Antibody replacements against a bacterial WGR domain-containing protein

The antibody Fv covered a surface of its target, a bacterial WGR domain-containing protein, made up of a loop, the strand that follows it and one face of a helix. Arginines there lay among nonpolar and aromatic side chains.

Target sequence: MREIVVAAASDGRETRYLLEVVQEADHWVSTLGRFSETGELESGRVAPRFYGTTVEQARRRMISVLENQYEEVRVEG

Starting Fv: VH: QITLKESGPTLVKPTQTLTLTCTVSGFSLTDYGVNWIRQPPGKALEWLGVIYINGFKLYNAAFMSRLTITKDNSKNQVVLTMNNMDPVDTATYYCAREEDDRRTMIFDYWGQGTLVTVSS VL: DIQMTQSPSSLSASVGDRVTITCKASQDIDSMLAWYQQKPGKAPKLLIYDASTRATGVPDRFSGSGYGTDFTFTISSLQPEDIATYFCQQYFGFPVTFGQGTKLEIK

A model of the two together, with the target as the first chain:
Amino acid sequence: MREIVVAAASDGRETRYLLEVVQEADHWVSTLGRFSETGELESGRVAPRFYGTTVEQARRRMISVLENQYEEVRVEG
Amino acid sequence: QITLKESGPTLVKPTQTLTLTCTVSGFSLTDYGVNWIRQPPGKALEWLGVIYINGFKLYNAAFMSRLTITKDNSKNQVVLTMNNMDPVDTATYYCAREEDDRRTMIFDYWGQGTLVTVSS
Amino acid sequence: DIQMTQSPSSLSASVGDRVTITCKASQDIDSMLAWYQQKPGKAPKLLIYDASTRATGVPDRFSGSGYGTDFTFTISSLQPEDIATYFCQQYFGFPVTFGQGTKLEIK
């Protein structure tokens, strides 16, 4: 599963992230990447990995990181 | 041999800014994130934040308004800056390497910690 | 935040004793729990992750078990070098949180 997530700071500045959830053995793992201002995916992880027994559980844990740090979080497209 | 060592002042007055430096050896800051964690006397450890290999930072919401983490890869240094210190911020401050396998947010190597006392 | 409650706060035991420390999460954390050892004046050391998996080089006398909310750390036969504070950490939710620690002393 891959989603583009847009996070808005309180000043309205937006940052675009790539949220991926992949299967590892019996569970799912979410990861987060960041897009540069020119639209290129930056190397390296920008948040911890989160495990879940379902795709949605792993996804929701990662979304909670962004919701903790930003005023607004939405899925693009 | 992997080591992390915290250094900086041991006494800070209220309202002052704390600056602590974590010096690492045996691994590269281009390969691992480094976290800051503190322990107030008699209380549980509290995770403060992390700086990742590409310079991205993530902070605990409880501290993010006054917390800054920076690094210099060539000097093997990660720097914690915490503004507006208060007596409740008295704690032993640790830096720790995040295990960069599938077990993220586990800290495989820690510094010995430095006690910072905030008092008049 | 997920609260981690550790017990006991301290304990004394003799060499050769079986030592048990518990950690309870305020919500289900699956098996995403780690145990650390910090000897006096030394850096913390990772012992157990995923509730029950020993980190590389950790002696067999250290073990962990549990799932959900209730977790146990055991030293099967206490050795003199095991004097330390032991603490648990959850990494299921954000932010990660720690138990308050258990100070272990040898009689």
């Amino acid at each position: 599963m891959r989603e583009i997530v847009v996070a808005a700071a309180s000043d309205g500045r937006e940052t675009r992230y790539l949220l991926e959830v992949v299967q590892e053995a019996d569970h799912w793992v979410s990861t987060l990447g960041r897009f540069s201002e020119t639209g290129e995916l930056e190397s390296g992880r920008v948040a911890p990995r989160f495990y879940g027994t379902t795709v949605e559980q792993a996804r929701r844990r990662m979304i909670s990181v962004l919701e903790n740090q930003y005023e607004e979080v939405r899925v693009e497209g | 041999q992997i080591t992390l060592k915290e250094s900086g002042p041991t006494l800070v007055k209220p309202t002052q800014t704390l600056t602590l430096t974590c010096t690492v050896s045996g691994f590269s800051l281009t390969d691992y994130g480094v976290n800051w964690i503190r322990q107030p006397p008699g209380k549980a450890l509290e995770w403060l934040g992390v700086i990742y290999i590409n310079g991205f930072k993530l902070y605990n919401a409880a501290f993010m308004s006054r917390l800054t983490i920076t690094k210099d890869n060539s000097k093997n240094q990660v720097v914690l800056t915490m503004n507006n210190m208060d007596p409740v911020d008295t704690a032993t401050y640790y830096c720790a390497r995040e295990e960069d396998d599938r077990r993220t947010m586990i800290f495989d190597y820690w510094g010995q910690g430095t006690l910072v006392t905030v008092s008049s | 935040d997920i609260q981690m409650t550790q017990s006991p706060s301290s304990l004394s035991a003799s060499v050769g004793d079986r030592v048990t420390i518990t950690c309870k999460a305020s919500q289900d954390i699956d098996s995403m729990l780690a145990w650390y050892q910090q000897k006096p004046g030394k850096a913390p050391k990772l012992l157990i992750y995923d509730a029950s998996t020993r980190a590389t080089g950790v002696p067999d006398r250290f073990s962990g078990s549990g799932y959900g909310t209730d977790f146990t750390f055991t030293i099967s036969s206490l050795q003199p070098e095991d004097i330390a504070t032991y603490f648990c950490q959850q990494y299921f939710g954000f932010p990660v949180t720690f138990g308050q620690g258990t100070k272990l002393e040898i009689k």

All structures and effects described here came from computational prediction, and none was measured. Antibody residues are marked HC (heavy chain) or LC (light chain), and unmarked residues belong to the target. Numbering runs sequentially along each chain and follows no antibody scheme.

In the starting model, CDR-H2 lay against the target loop from Val46 to Pro48, CDR-H3 reached Arg45, Pro48, Arg49 and Tyr51, and CDR-L3 rested on the helix and Phe50. Each design was built from, and compared with, the best design so far.

1. HC Thr104Gln, in CDR-H3, was predicted to leave binding about the same. The threonine had rested against Pro48 and Arg49 and hydrogen-bonded to the Arg49 backbone, whereas the longer glutamine only grazed this stretch. HC Tyr52 picked up contact with Arg45, which may have offset the loss. The starting design was retained.

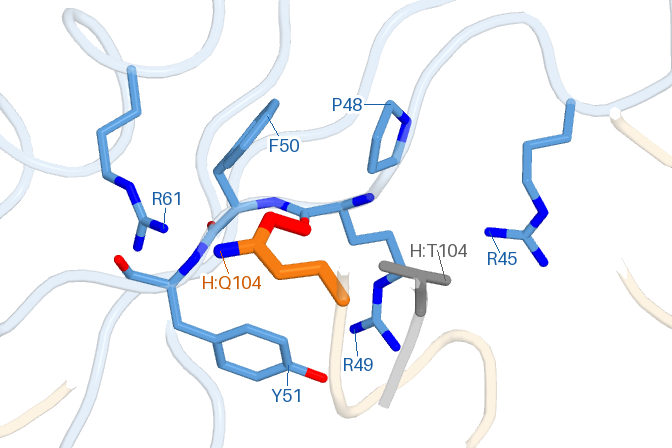
HC Thr104Gln near Pro48, Arg49 and Tyr51, with the old side chain gray, the new one orange and target residues blue. Throughout, dashed lines are the polar contacts of just the one model drawn; some don't hold up in repeat predictions, and the text doesn't count them.

2. Together, HC Tyr52Arg in CDR-H2 and HC Arg103Ile in CDR-H3 were predicted to diminish binding. The tyrosine had covered Val46, Ala47 and Pro48, and HC Arg103 had hydrogen-bonded to Tyr51. The variant could not be placed reliably, so its contacts were unknown. A charge may have suited that nonpolar patch poorly, but either replacement could have been responsible, and both were dropped.

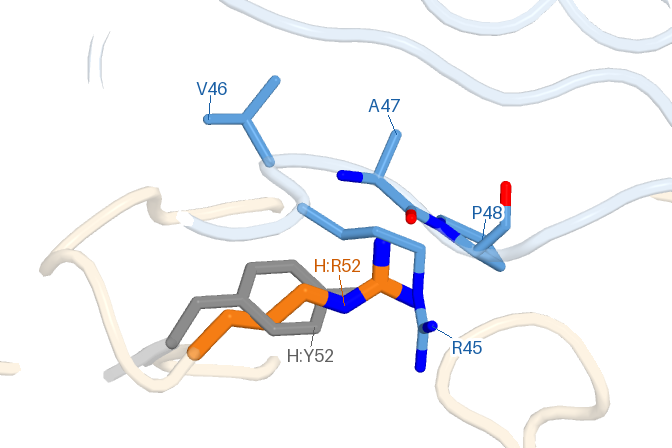
HC Tyr52Arg, laid onto the earlier pose, beside target residues Arg45 to Pro48.

3. Pairing HC Leu58Ile in CDR-H2 with HC Asp100Lys in CDR-H3 made little difference to predicted binding. Isoleucine met Pro48 and Val65 just as leucine had. The charge reversal removed a salt bridge to Arg45 and left the lysine scarcely in contact, suggesting that this bridge contributed little. Neither replacement was kept.

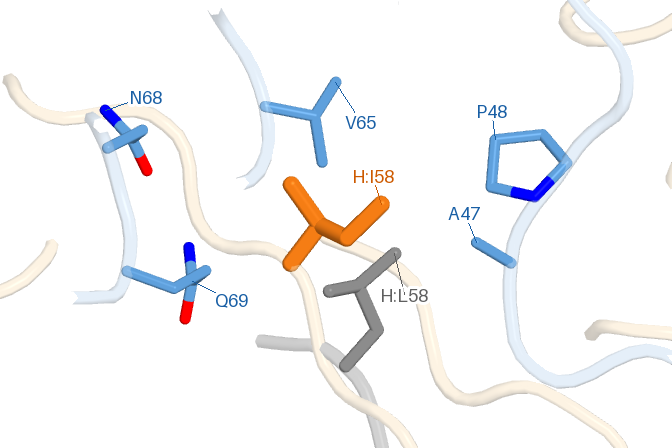
HC Leu58Ile with Pro48, Val65 and neighboring target residues.

4. LC Phe92Leu and LC Phe94Leu, both in CDR-L3, were predicted to boost binding. LC position 92 moved from Gln57 and Arg61 to Arg60. LC position 94 left Phe50, kept Val65, and added contact with Asn68 and a backbone hydrogen bond to Ser64. The whole antibody shifted, with the HC Thr104 backbone gaining a bond to Arg61 and the HC Arg102 backbone losing its bond to Tyr51. The smaller side chains may have let CDR-L3 settle better along the helix. Both were carried forward.

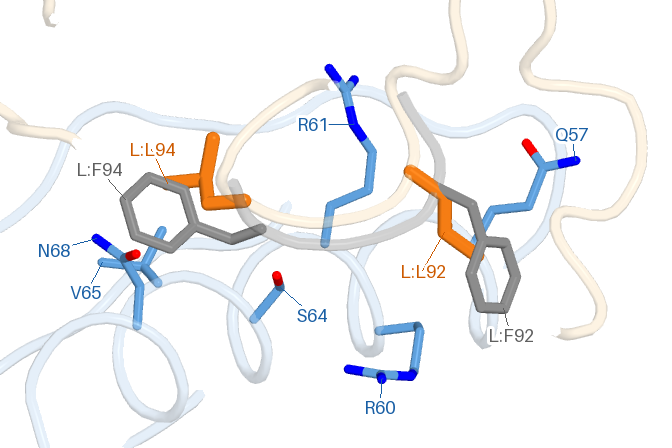
LC Phe92Leu and LC Phe94Leu near Arg60, Ser64, Val65 and Asn68, with the old binder laid onto the new pose.

5. The combination of LC Gln27Pro in CDR-L1 and LC Pro95Ala in CDR-L3 was predicted to diminish binding. LC position 27 had no lasting target contact before or after, and LC position 95 lost only a faint touch on Asn68. Yet the pose moved, and HC Thr104 exchanged its bond to Arg61 for one to the Arg49 backbone. Because proline restricts the backbone, altered loop shape was a plausible cause. The pair was discarded.

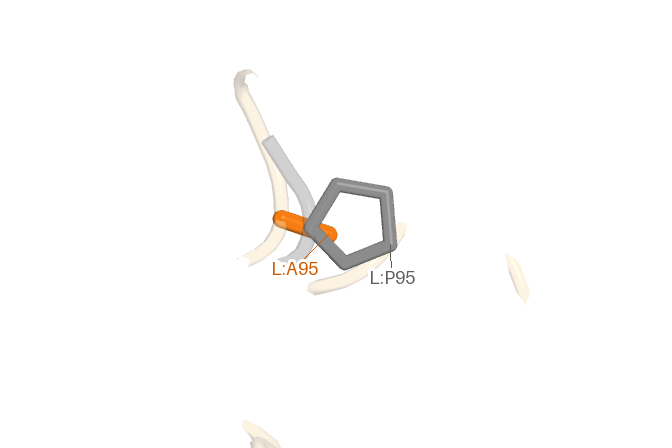
LC Pro95Ala, with the old binder laid onto the new pose and no target residue close enough to draw.

6. With HC Asp101Val and HC Arg103Ile in CDR-H3, predicted binding held steady. The aspartate's backbone had bonded to Tyr51 and the arginine had leaned on Arg49, while their nonpolar successors only skimmed the target. A new hydrogen bond from the backbone of framework residue HC Ala61 to Asn68 may have compensated. Design 4 remained the best design so far.

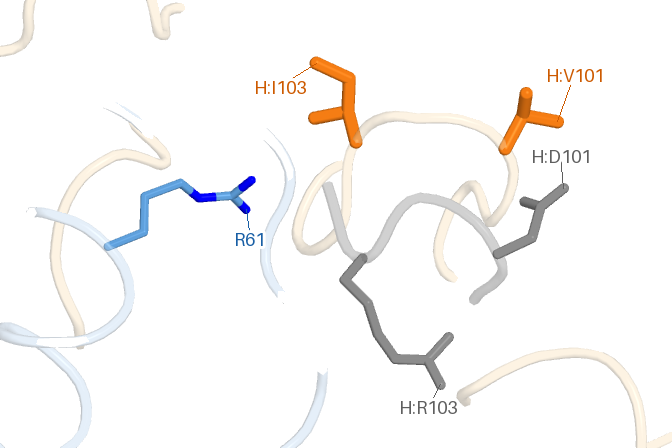
HC Asp101Val and HC Arg103Ile with Arg61, the old binder laid onto the new pose.

7. LC Met32Glu, in CDR-L1, was predicted to diminish binding sharply. Methionine had lain against Gln57 and Arg61, and with glutamate no dependable pose emerged. An acid beside an arginine can look attractive, but this site probably needed nonpolar packing against the stems of those side chains, where shielding a carboxylate from water would be costly. Methionine stayed.

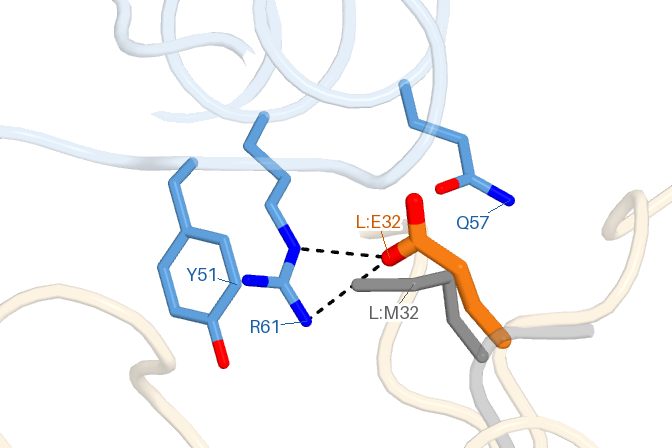
LC Met32Glu beside Tyr51, Gln57 and Arg61.

8. HC Tyr59Asn in CDR-H2, LC Met32Asp and LC Leu92Trp were together predicted to diminish binding greatly. The original residues had supplied, respectively, a backbone hydrogen bond to Asn68, packing against Gln57 and Arg61, and contact with Arg60. The new complex was too uncertain to interpret. Another acid at LC position 32 echoed design 7, although the other replacements could also have contributed. None was retained.

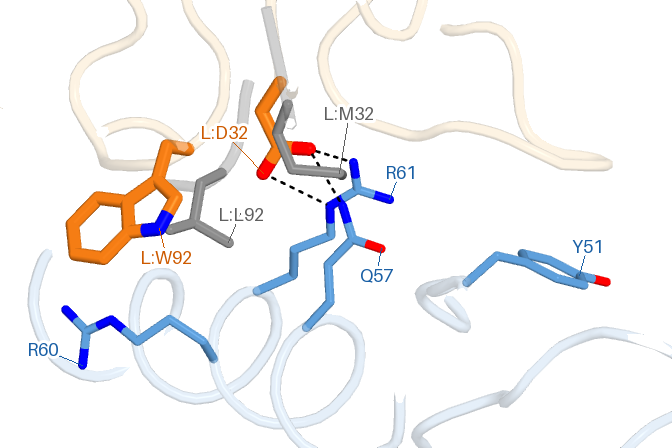
LC Leu92Trp and LC Met32Asp with Tyr51, Gln57, Arg60 and Arg61.

9. HC Thr104Gln, now made on design 4, was predicted to boost binding. Glutamine preserved the threonine's backbone bond to Arg61, while also hydrogen-bonding to the Arg49 backbone and lying against Phe50. Elsewhere, HC Ala61 bonded to Asn68 and HC Arg102 to His27. The same replacement had been neutral in design 1, so the shifted pose had probably opened a gap that the longer side chain could span. This became the best design so far.

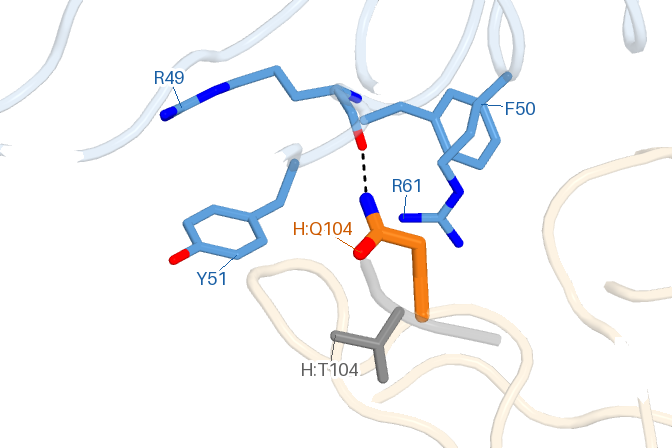
HC Thr104Gln among Arg49, Phe50, Tyr51 and Arg61.

10. A design combining HC Gln104Asp, LC Met32Leu and LC Leu94Phe was predicted to diminish binding severely. The short aspartate lost the glutamine's hydrogen bonds and its contact with Phe50. LC Leu32 hardly reached the target, and LC Phe94 held on to Asn68 alone. The pose shifted, and HC Tyr59 and HC Ala61 lost their bonds to Asn68. Aspartate lacks glutamine's reach and its donor amide, making it a likely but unproven cause. The set was dropped.

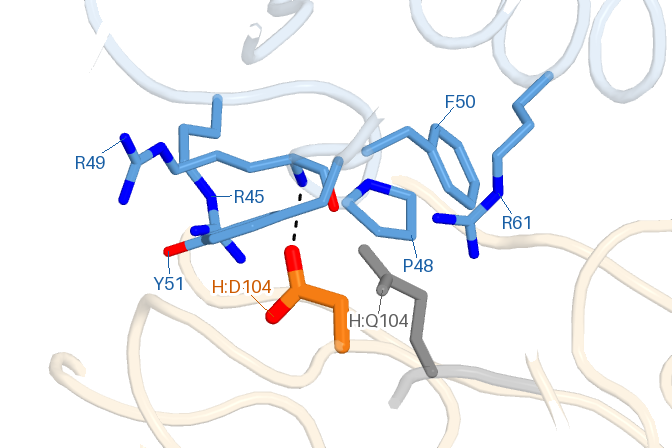
HC Gln104Asp near Arg49, Phe50, Tyr51 and Arg61.

11. HC Asp101Glu with LC Met32Leu gave a predicted boost in binding. The aspartate had only brushed Arg49 and Tyr51, whereas glutamate, one carbon longer, formed a salt bridge with Arg49 despite approaching the like-charged Glu24. Leucine maintained methionine's packing against Gln57 and Arg61, consistent with a nonpolar preference there. Their separate contributions were unresolved, and both were carried forward.

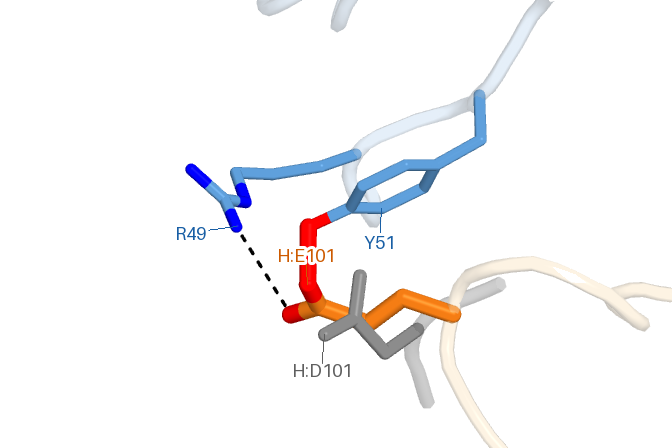
HC Asp101Glu beside Arg49 and Tyr51.

12. HC Asn54Glu in CDR-H2, HC Arg102Met in CDR-H3 and LC Gly93Arg in CDR-L3 were jointly predicted to boost binding. HC position 54, previously without a stable contact, gained a salt bridge to Arg45. HC position 102 traded a salt bridge with Asp26 for packing against the rings of His27 and Tyr51. Where glycine had merely grazed Ser64, LC Arg93 lay along Arg60 and Ser64 and paired with Glu67, though close to the positive charge of Arg60. Any of these could have helped, and all were kept.

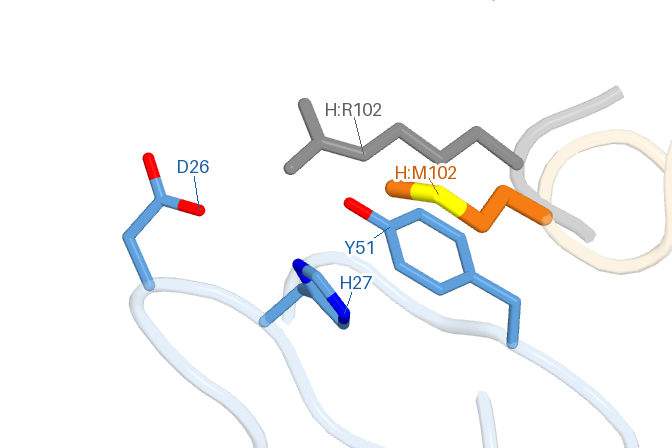
HC Arg102Met with Asp26, His27 and Tyr51.

13. Predicted binding was essentially unchanged by HC Tyr52Trp and HC Arg103His. The larger tryptophan ring kept Pro48 and extended to Phe50, while HC position 103 had no persistent contact with either side chain. Hydrogen bonds from HC Gln104 to the Tyr51 backbone and from the LC Tyr91 backbone to Arg61 disappeared, perhaps cancelling the extra packing. Design 12 remained the best design so far.

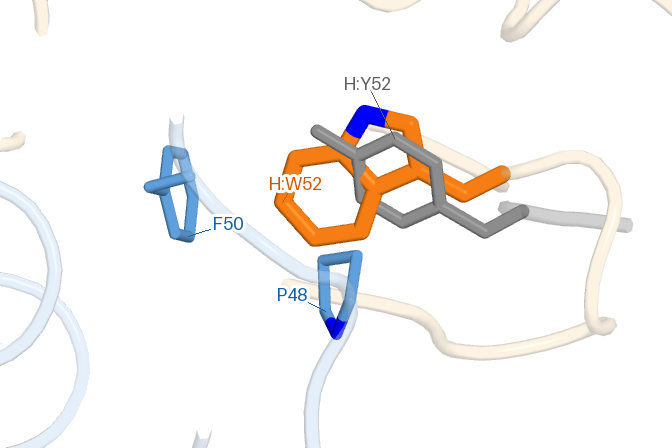
HC Tyr52Trp beside Pro48 and Phe50.

14. HC Tyr52Trp, this time with LC Leu94Phe, was predicted neither to boost nor to diminish binding. Both larger residues kept their predecessors' contacts and reached Phe50. However, framework contacts with Asn68 and Gln69 were lost, as was the bond from HC Gln104 to Tyr51. Added bulk seemed to redistribute contact without improving the fit, and it was not adopted.

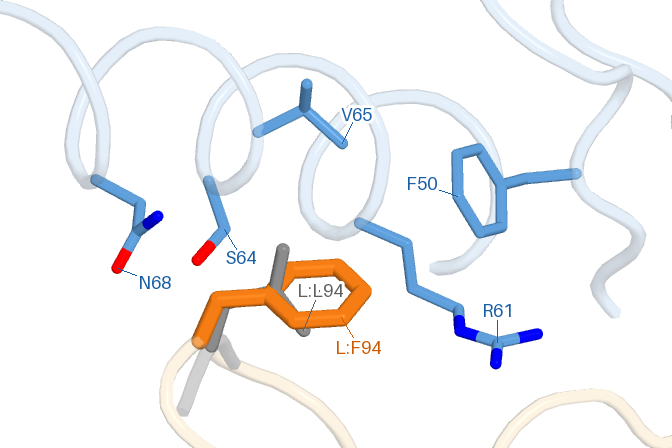
LC Leu94Phe among Phe50, Ser64, Val65 and Asn68.

15. HC Glu101Gln and the CDR-L3 replacement LC Tyr91Trp left predicted binding much as it was. By this stage the glutamate made only glancing contact with Arg49 and Tyr51, which may explain why removing its charge was tolerated. Tryptophan retained the backbone bond to Arg61 and added packing there, while HC Gln104 lost its bond to Tyr51. Neither was carried forward.

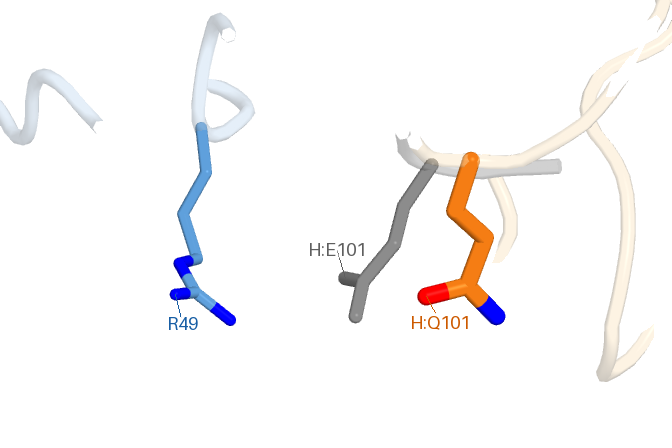
HC Glu101Gln near Arg49.

16. For LC Leu92Ile with LC Arg93His, the prediction was no appreciable change in binding. Isoleucine stayed against Arg60. Histidine kept contact with Ser64 but gave up both the attraction to Glu67 and the like-charge contact with Arg60, which now formed a salt bridge and a backbone hydrogen bond with LC Asp28. These effects may have balanced. The best design so far stood.

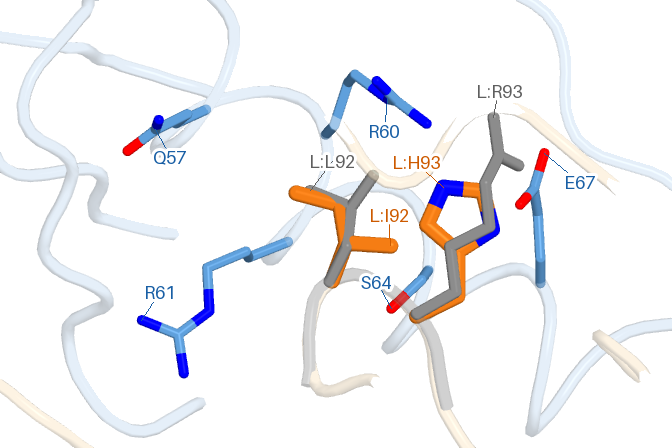
LC Leu92Ile and LC Arg93His near Arg60, Ser64 and Glu67.

17. In CDR-H2, HC Glu54Asp and HC Tyr59Glu were predicted to diminish binding. The salt bridge to Arg45 and the backbone bond to Asn68 both survived, so the direct contacts did not explain the decline. HC Phe56 did lose contact with Arg45, possibly because the shorter acid held that arginine differently. Both replacements were set aside.

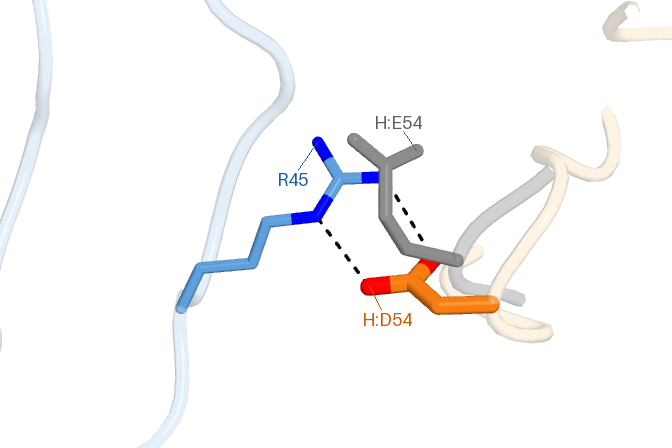
HC Glu54Asp beside Arg45.

18. HC Ile106Val, in CDR-H3, had no clear effect on predicted binding. Neither side chain engaged the target consistently. LC Asp30 lost its packing against Gln57 and LC Tyr91 its backbone bond to Arg61, apparently at little cost. Isoleucine was retained.

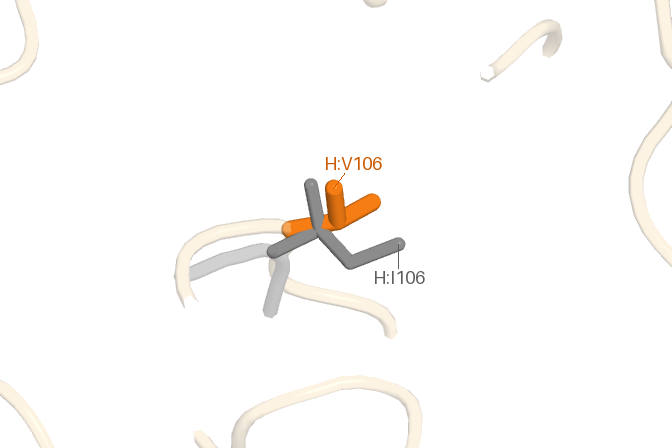
HC Ile106Val, with no target residue near enough to show.

Design 12 was the best overall, with a confidently modelled interface and predicted binding far better than at the start. It carried HC Asn54Glu, HC Asp101Glu, HC Arg102Met and HC Thr104Gln, along with LC Met32Leu, LC Phe92Leu, LC Gly93Arg and LC Phe94Leu.

Final Fv: VH: QITLKESGPTLVKPTQTLTLTCTVSGFSLTDYGVNWIRQPPGKALEWLGVIYIEGFKLYNAAFMSRLTITKDNSKNQVVLTMNNMDPVDTATYYCAREEDEMRQMIFDYWGQGTLVTVSS VL: DIQMTQSPSSLSASVGDRVTITCKASQDIDSLLAWYQQKPGKAPKLLIYDASTRATGVPDRFSGSGYGTDFTFTISSLQPEDIATYFCQQYLRLPVTFGQGTKLEIK

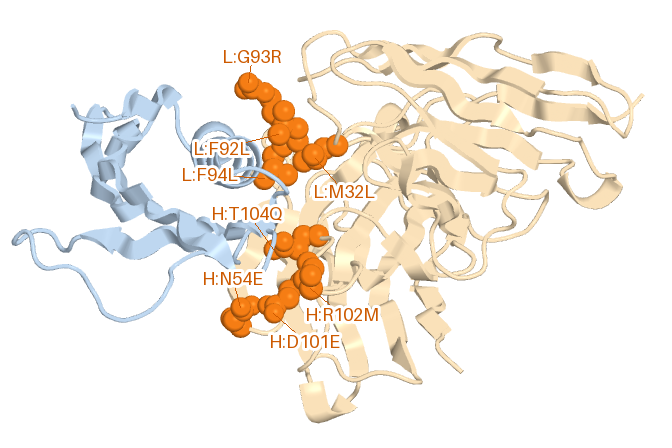
The final complex, with the target pale blue, the binder pale orange and side chains that differ from the start as orange spheres.

Along the target helix, the predictions favored medium-sized nonpolar side chains: methionine or leucine at LC position 32 against Gln57 and Arg61, and leucines at LC positions 92 and 94 against Arg60, Val65 and Asn68. In the pose that came with those leucines, glutamine at HC position 104 linked the Arg49 backbone, Phe50 and Arg61, and it was the only gain traced to a single replacement. The aromatic HC Tyr52 and HC Phe56 covered the loop around Pro48, while backbone bonds from HC Tyr59 and HC Ala61 held Asn68.

Around this core, the predictions favored, as a group, glutamate at HC position 54 facing Arg45, methionine at HC position 102 against His27 and Tyr51, and arginine at LC position 93 facing Glu67. The charges at LC position 93 and HC position 101 appeared dispensable, and larger rings added contacts without a predicted gain. The clearest thing to avoid was an acid at LC position 32, despite the arginines nearby. Designs with aspartate at HC position 104, arginine at HC position 52, a replacement for HC Tyr59 or altered LC prolines were also predicted to diminish binding, though each of these came with other replacements.